The binder, a nanobody, covered a helix, the strand beside it and the loop that follows, all near the C-terminus of a DUF5615 domain-containing protein from Cyanophyceae. This surface mixes small hydrophobic side chains with acidic ones. At the start, CDR2 lay along the strand and loop, and CDR3 met the helix.

Target sequence: MRILLDECAPRPLKRELADYEIRTVTEMGWSGKKNGALLRLMNQEGFTVLLTTDQNLRYQQNLEQMDVAVIVLIAPSNRLADLVPLIPGVRDVLRTITSGQVVEVGAEQNVGEVER

Starting nanobody: QVQLQESGGGLVQAGGSLRLSCAASGRTSSINAMGWFRQAPGKEREFVAAIGRRYNIRYDADSVKGRFAISRDNAKNTVYLQMNSLKPEDTAVYYCAANEKSTYGLDLSTVDYWGQGTQVTVSS

Predicted complex (target, then binder):
């Protein structure tokens, strides 16, 4: 599994997933590519997961044909401190995500109280 | 051990909206994911949308993207499906579903609890 980190997310976020092969759009030289071109490059270079904060990718078509899945981070900002708490949820999604899926991950909710 | 009760179904004209509710009762602390499936006459039951308990993980089927939104009220142990821009093709029985073992995923083969279903009919 090769993960591509979208350039709108802070580069230090890669450290939280250092046990995965993860690259940034910028370090691949793909800055400014439109989503269709980016997905083709991902397919060509064997990237299977795009990790992004861009919610517009929910409307992207042809993900299944490109063997790509998308994880969209939902946070108050793109700052590292707001994104790091989402990483446990990202790890859960990475275990089961399949091509063509677009999965949103938000902040952990408190599950300590149960109502009947 | 867990009971799911759907409500909010009915008849609506194309382009209209409905909000489905699914209230969970019993041992609700064991539930990790909740969501919706639907079954149109003569078709197989299909996934619609799911929401995970811990990480607010959400996803939906391509056929409803941009039109349906899943949400949760933790205080009421209730999951909602807001259905907008309804089409005659959305006509189906909608089933609430829950899973104890997956952290966010609902797959037809791994659903642990089903509701009774609520009919949604969209007229042209």
């Amino acid at each position: 599994m090769r993960i591509l980190l979208d350039e709108c997310a802070p580069r230090p976020l890669k450290r939280e997933l250092a046990d995965y092969e993860i690259r940034t759009v910028t370090e691949m030289g793909w800055s400014g590519k439109k989503n269709g071109a980016l997905l083709r490059l991902m397919n060509q270079e064997g990237f299977t997961v795009l990790l992004t904060t861009d919610q517009n990718l929910r409307y992207q078509q042809n993900l299944e044909q490109m063997d790509v899945a998308v994880i969209v981070l939902i946070a108050p900002s793109n700052r590292l401190a707001d994104l790091v708490p989402l990483i446990p949820g990202v790890r859960d999604v990475l275990r089961t995500i399949t091509s063509g899926q677009v999965v949103e991950v938000g902040a952990e909710q408190n599950v300590g109280e149960v109502e009947r | 051990q867990v009971q799911l009760q759907e409500s909010g179904g009915g008849l609506v004209q194309a382009g209209g909206s409905l909000r489905l509710s699914c209230a969970a009762s019993g041992r609700t602390s064991s539930i990790n994911a909740m969501g919706w499936f639907r079954q149109a006459p003569g078709k197989e039951r299909e996934f619609v949308a799911a929401i995970g308990r811990r990480y607010n993980i959400r996803y939906d089927a391509d056929s409803v993207k941009g039109r349906f939104a899943i949400s949760r009220d933790n205080a009421k142990n209730t999951v909602y499906l807001q259905m907008n821009s309804l089409k005659p093709e959305d006509t189906a029985v909608y089933y609430c579903a829950a899973n104890e073992k997956s952290t966010y995923g609902l797959d037809l083969s791994t659903v642990d609890y089903w509701g009774q279903g609520t009919q949604v009919t969209v007229s042209s």

Structures and outcomes alike came from computation, and nothing was measured at the bench. Numbering is sequential along each chain, not an antibody scheme, and every edit was to the binder.

## Step 1: position 103

Changing threonine 103 to proline reduced predicted target engagement relative to the starting design. In CDR3, Thr103 had rested against the target's Asp92. The proline variant could not be placed reliably, so no contacts explained the loss, and the starting design remained the current lead.

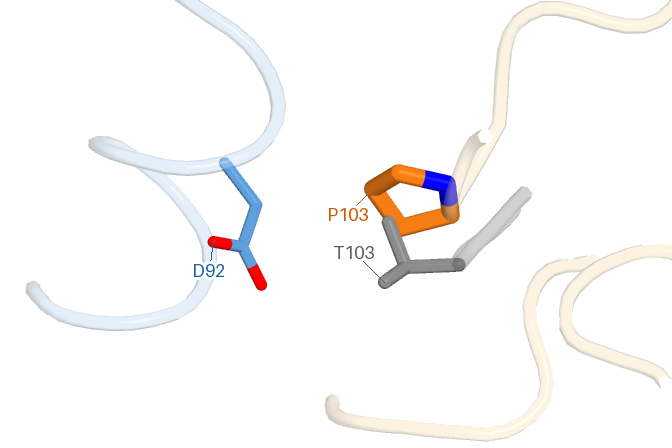
Threonine 103 to proline beside target Asp92, with the old side chain gray, the new one orange and the target blue. Throughout, dashed lines are the polar contacts of just the one model drawn; the text follows the consensus of the predictions, so the two can differ.

## Step 2: position 104

Modelling suggested that tyrosine 104 to tryptophan greatly enhanced recognition of the target. The tyrosine had touched target Val93 and Val103 and hydrogen-bonded to Thr96. Tryptophan kept those contacts, reached Ile97 and Gln101, and added a hydrogen bond to the Asp92 backbone. Its larger ring probably filled the space between helix and strand more completely. Elsewhere, binder Ile57 gained contact with target Gly89 and Val105, while binder Asn74 lost its hydrogen bond to target Gln109. This became the current lead.

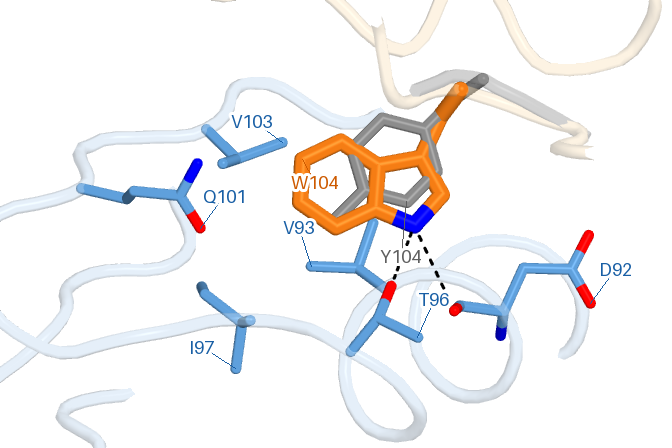
Tyrosine 104 to tryptophan among target Asp92, Val93, Thr96, Ile97, Gln101 and Val103.

## Step 3: position 55

Tyrosine 55 to arginine made for a far worse predicted binder. In CDR2, Tyr55 had lain against target Pro88, Gly89 and Glu108, its backbone hydrogen-bonded to that of Gly106. The variant had no dependable pose and was dropped. A flexible, charged chain may be a poor substitute for a flat ring over proline and glycine.

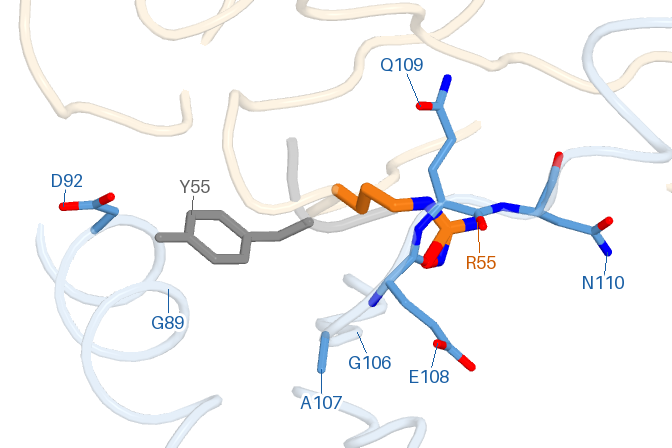
Tyrosine 55 to arginine near target Gly89, Gly106 and Glu108.

## Step 4: position 55

With tyrosine 55 to glutamine, predicted engagement fell far below that of the current lead. No convincing complex emerged. Since neutral and charged replacements both failed, the likely cause was loss of the ring against target Pro88 and Gly89. Tyr55 stayed.

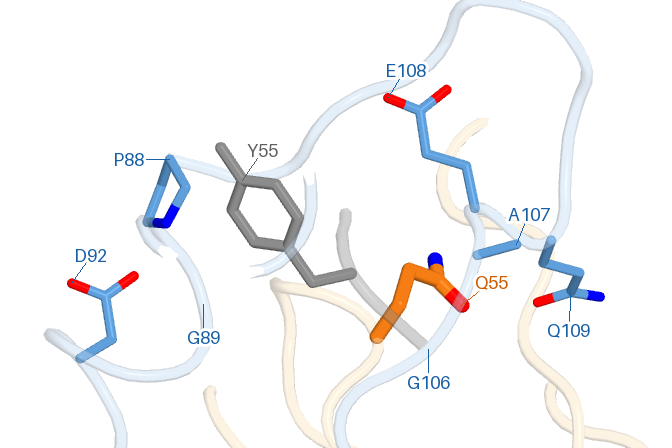
Tyrosine 55 to glutamine near target Pro88, Gly89 and Glu108.

## Step 5: position 57

The model indicated that isoleucine 57 to leucine severely hindered recognition. Ile57, in CDR2, had nestled against target Gly89, Val93 and Val105, whereas leucine left the binder's placement uncertain. These isomers differ only in branching, so the site seemed sensitive to shape. The edit was discarded.

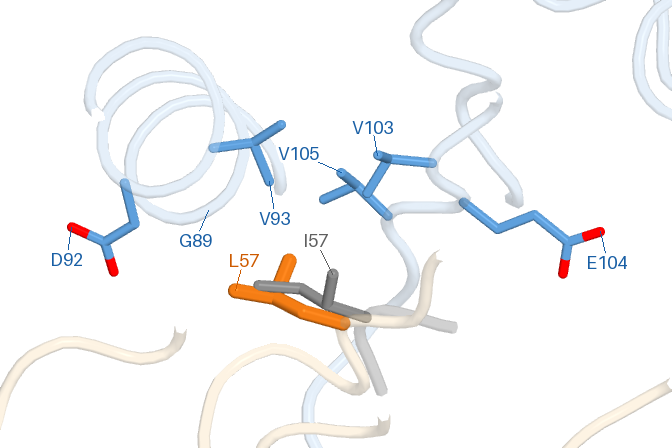
Isoleucine 57 to leucine beside target Gly89, Val93 and Val105.

## Step 6: position 54

Arginine 54 to valine gave a binder predicted to be worse. This CDR2 arginine had formed a salt bridge with target Glu108 and a main-chain hydrogen bond with Gln109; valine made no lasting contact. Binder Thr103 gained a hydrogen bond to target Asp92, apparently too little to offset the lost hold on the acidic loop. Arg54 was retained.

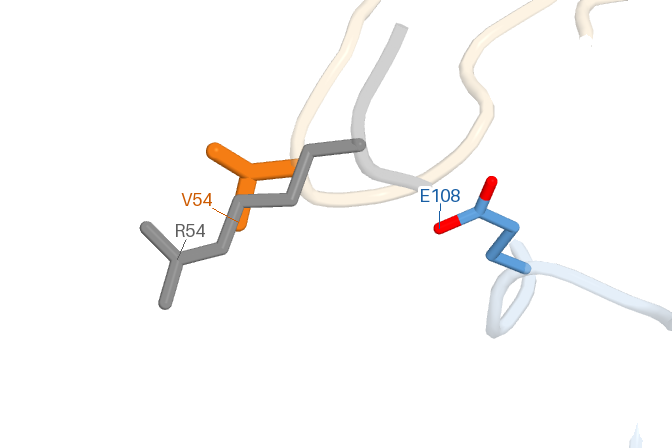
Arginine 54 to valine beside target Glu108.

## Step 7: positions 56 and 108

Together, asparagine 56 to glycine and leucine 108 to glutamate sharply reduced computed engagement. Asn56 in CDR2 had leaned on target Gln109, while Leu108 in CDR3 had no consistent partner on the target. The variant yielded no trustworthy pose, and the blame could not be divided. Neither edit was kept.

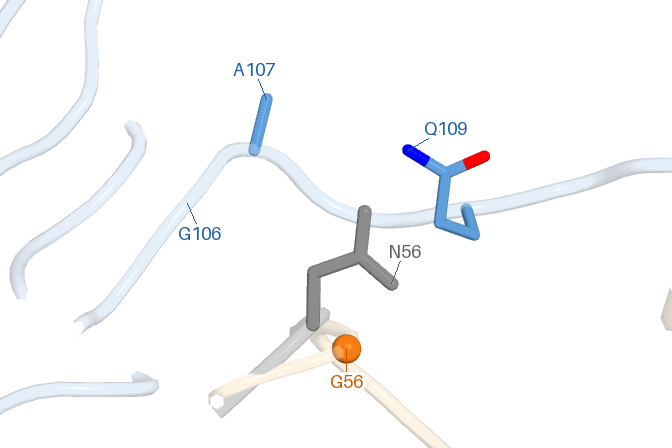
Asparagine 56 to glycine, laid onto the earlier design's pose, near target Gly106, Ala107 and Gln109.

## Step 8: position 105

In the model, glycine 105 to lysine enhanced recognition. The glycine had made no persistent contact, but lysine hydrogen-bonded to the backbone of target Thr96. That residue lies at the helix's C-terminal end, where exposed carbonyls generally suit a positive donor, which may explain the gain. Lys105 joined Trp104 in the current lead.

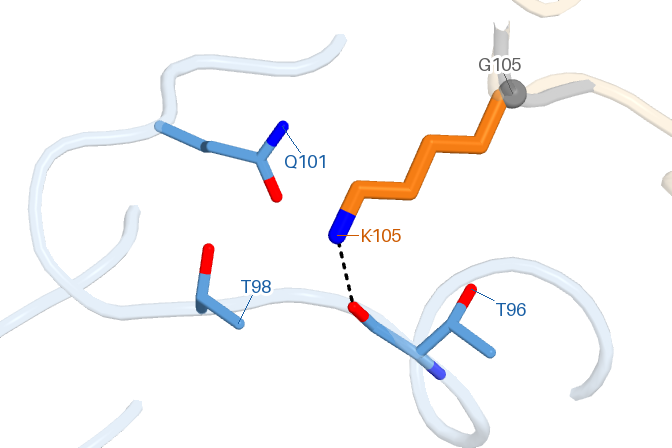
Glycine 105 to lysine near target Thr96, Thr98 and Gln101.

## Step 9: position 53

Arginine 53 to lysine left predicted binding about unchanged. In CDR2, Arg53 had sat near the like charge of target Arg116, whereas lysine had no regular contact with the target. Any relief of repulsion seemed inconsequential, and the current lead kept its arginine.

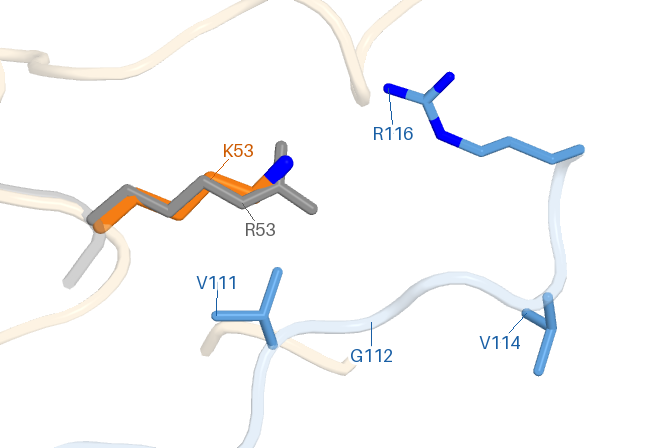
Arginine 53 to lysine near target Val111, Val114 and Arg116.

## Step 10: position 104

The effect of tryptophan 104 to threonine was a large drop in predicted engagement. Threonine still touched target Asp92 and Val93 and hydrogen-bonded to Thr96, but no longer reached Ile97, Gln101 or Val103. The pose shifted, parting binder Ile57 from target Gly89 and costing binder Lys105 its hydrogen bond. The bulky ring appeared to help seat both loops, and it stayed.

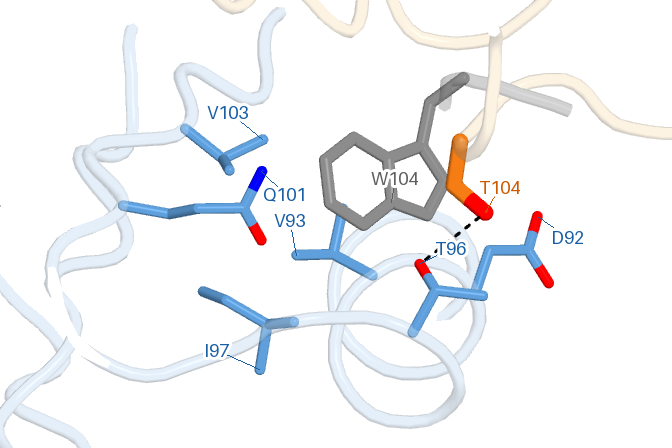
Tryptophan 104 to threonine among target Val93, Thr96, Ile97 and Val103.

## Step 11: positions 57 and 59

Modelling suggested that isoleucine 57 to valine with tyrosine 59 to aspartate badly hindered recognition. The shorter valine held target Val93 but lost Gly89 and Val105. Further along CDR2, aspartate traded the ring's contact with target Val103 for a hydrogen bond to Gln101. Both edits thinned the nonpolar packing, so either could have been responsible, and both were dropped.

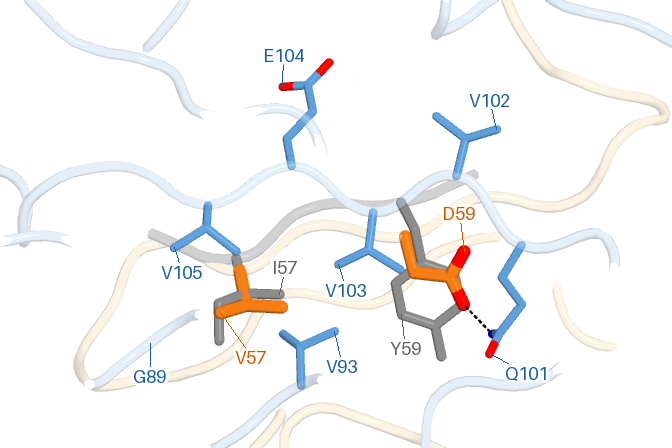
Isoleucine 57 to valine and tyrosine 59 to aspartate near target Gly89, Val93, Gln101, Val103 and Val105.

## Step 12: position 57

Isoleucine 57 to aspartate made for a much poorer predicted binder. No reliable arrangement was found. Burying a carboxylate where isoleucine had met target Gly89, Val93 and Val105 would presumably be costly, with no positive partner among them. The current lead stood.

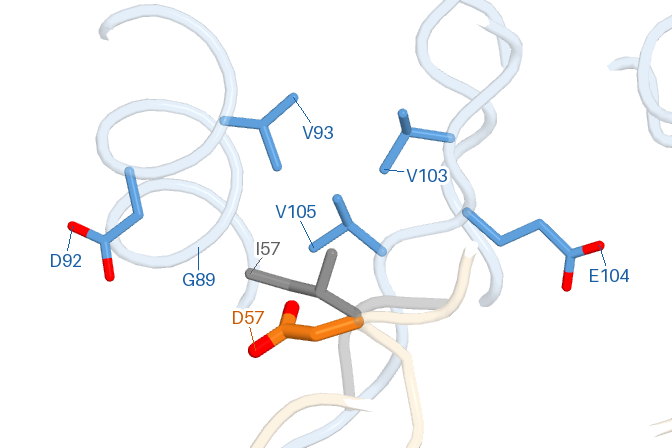
Isoleucine 57 to aspartate, laid onto the earlier design's pose, near target Gly89, Asp92, Val93 and Val105.

## Step 13: positions 103 and 104

Combining threonine 103 to glutamate with tryptophan 104 to tyrosine reduced predicted engagement. Threonine had hydrogen-bonded to target Asp92, which glutamate, a like charge, only grazed. Tyrosine kept the contact with target Val93 and the hydrogen bond to Thr96 but lacked tryptophan's wider reach. Step 2 pointed to the smaller ring as a cause, while glutamate's share was unresolved. Neither edit went forward.

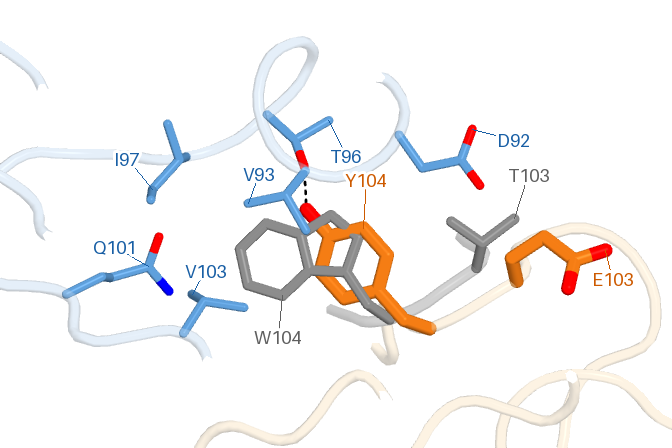
Threonine 103 to glutamate and tryptophan 104 to tyrosine near target Asp92, Val93 and Thr96.

## Step 14: position 103

The model suggested that threonine 103 to proline enhanced recognition, and it entered the current lead. Proline stayed against target Asp92 while giving up threonine's hydrogen bond, so contacts alone did not explain the gain. The same edit had hurt in step 1, before Trp104 and Lys105 were present. Perhaps stiffening the backbone helped only with those neighbours in the loop.

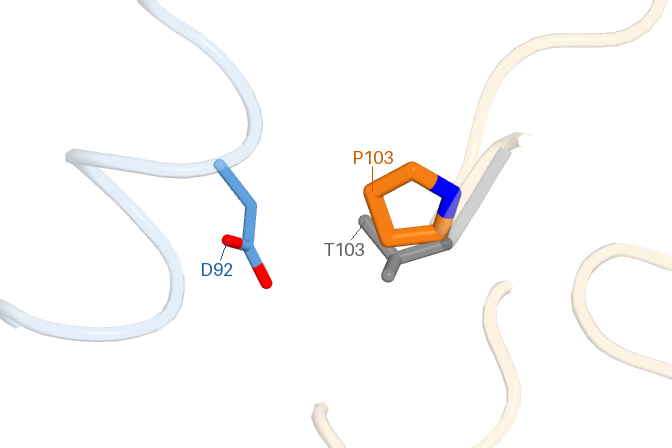
Threonine 103 to proline beside target Asp92.

## Step 15: positions 105 and 108

Lysine 105 to glycine plus leucine 108 to glutamate produced a far worse binder in the prediction. Glycine forfeited the hydrogen bond to the target's Thr96 backbone, and binder Ile57 lost touch with target Val105. Binder position 108 had no stable target contact before or after. Glutamate there also featured in the large loss of step 7, but was never tried alone. The pair was rejected.

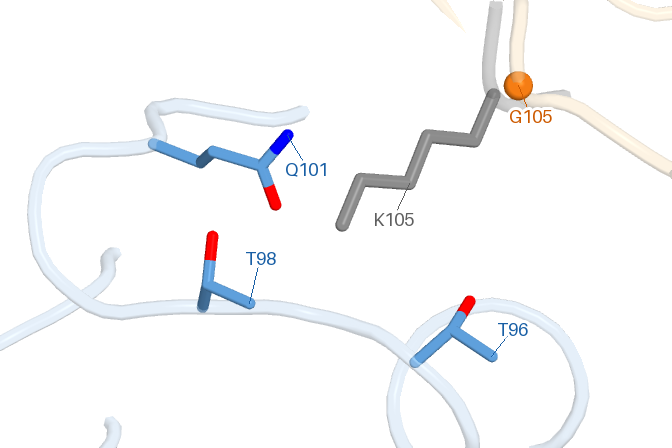
Lysine 105 to glycine near target Thr96, Thr98 and Gln101.

## Step 16: position 59

Tyrosine 59 to arginine lowered computed engagement relative to the current lead. The ring had rested on target Val103, whereas arginine merely brushed Gln101, Val102 and Val103. This valine-rich stretch of strand probably preferred an aromatic face to a charged chain, and Tyr59 remained.

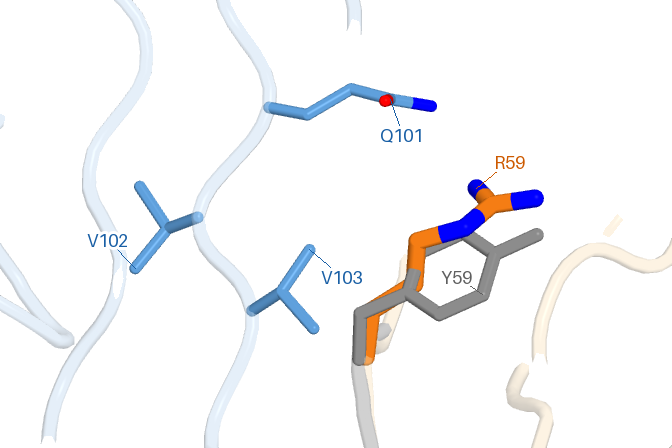
Tyrosine 59 to arginine beside target Gln101, Val102 and Val103.

## Step 17: positions 53 and 57

According to the model, arginine 53 to lysine with isoleucine 57 to glutamine enhanced recognition, and both were kept. Lysine met target Val111, whereas arginine had lacked a consistent partner. Glutamine preserved the packing against target Val93 and Val105 and added a hydrogen bond to the Gly89 backbone. The neutral result of step 9 made glutamine the likelier contributor, although that test had a different background and lacked the lysine's new contact.

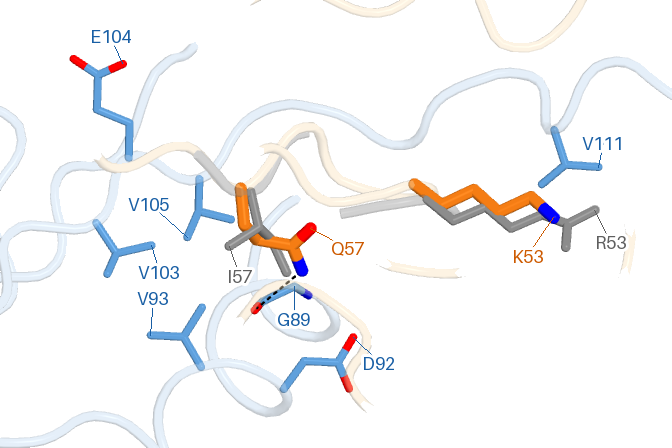
Arginine 53 to lysine and isoleucine 57 to glutamine near target Gly89, Val93, Val105 and Val111.

## The resulting design and the target's preferences

The best design carried Lys53, Gln57, Pro103, Trp104 and Lys105. It was predicted to bind far better than the start, with a confidently modelled interface.

Final sequence: QVQLQESGGGLVQAGGSLRLSCAASGRTSSINAMGWFRQAPGKEREFVAAIGKRYNQRYDADSVKGRFAISRDNAKNTVYLQMNSLKPEDTAVYYCAANEKSPWKLDLSTVDYWGQGTQVTVSS

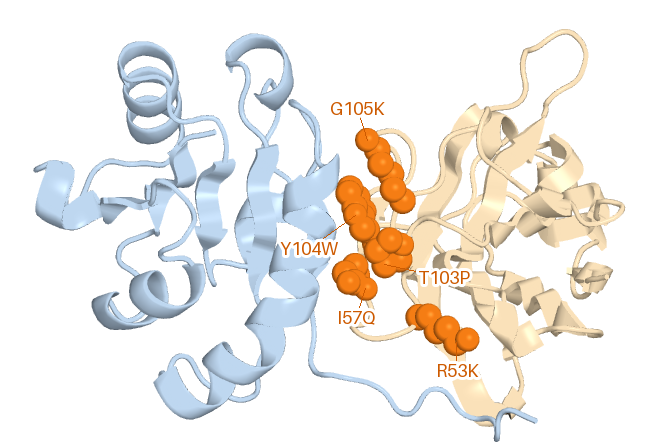
The whole final complex, with the target pale blue, the binder pale orange and the side chains that differ from the start as orange spheres.

In CDR3, the predictions favored a large aromatic hydrogen-bond donor, tryptophan, at 104 to span the target's helix and strand, and lysine at 105 to reach the helix end. Proline at 103 was favored only once those were in place.

In CDR2, they favored arginine at 54 opposite target Glu108, and tyrosine rings at 55 and 59 over target Pro88 and Val103, respectively. Binder Arg58 paired with target Glu104 through both backbone and charge, but was never varied. Position 57 was exacting: isoleucine served, and glutamine, which combined packing with a neutral hydrogen bond, did better in company with Lys53.

The predictions disfavored shrinking residue 104, replacing those tyrosines with flexible polar chains, giving up the Arg54 salt bridge, and placing leucine or aspartate at 57. Glutamate at binder position 108 was also suspect, though only on the evidence of paired edits.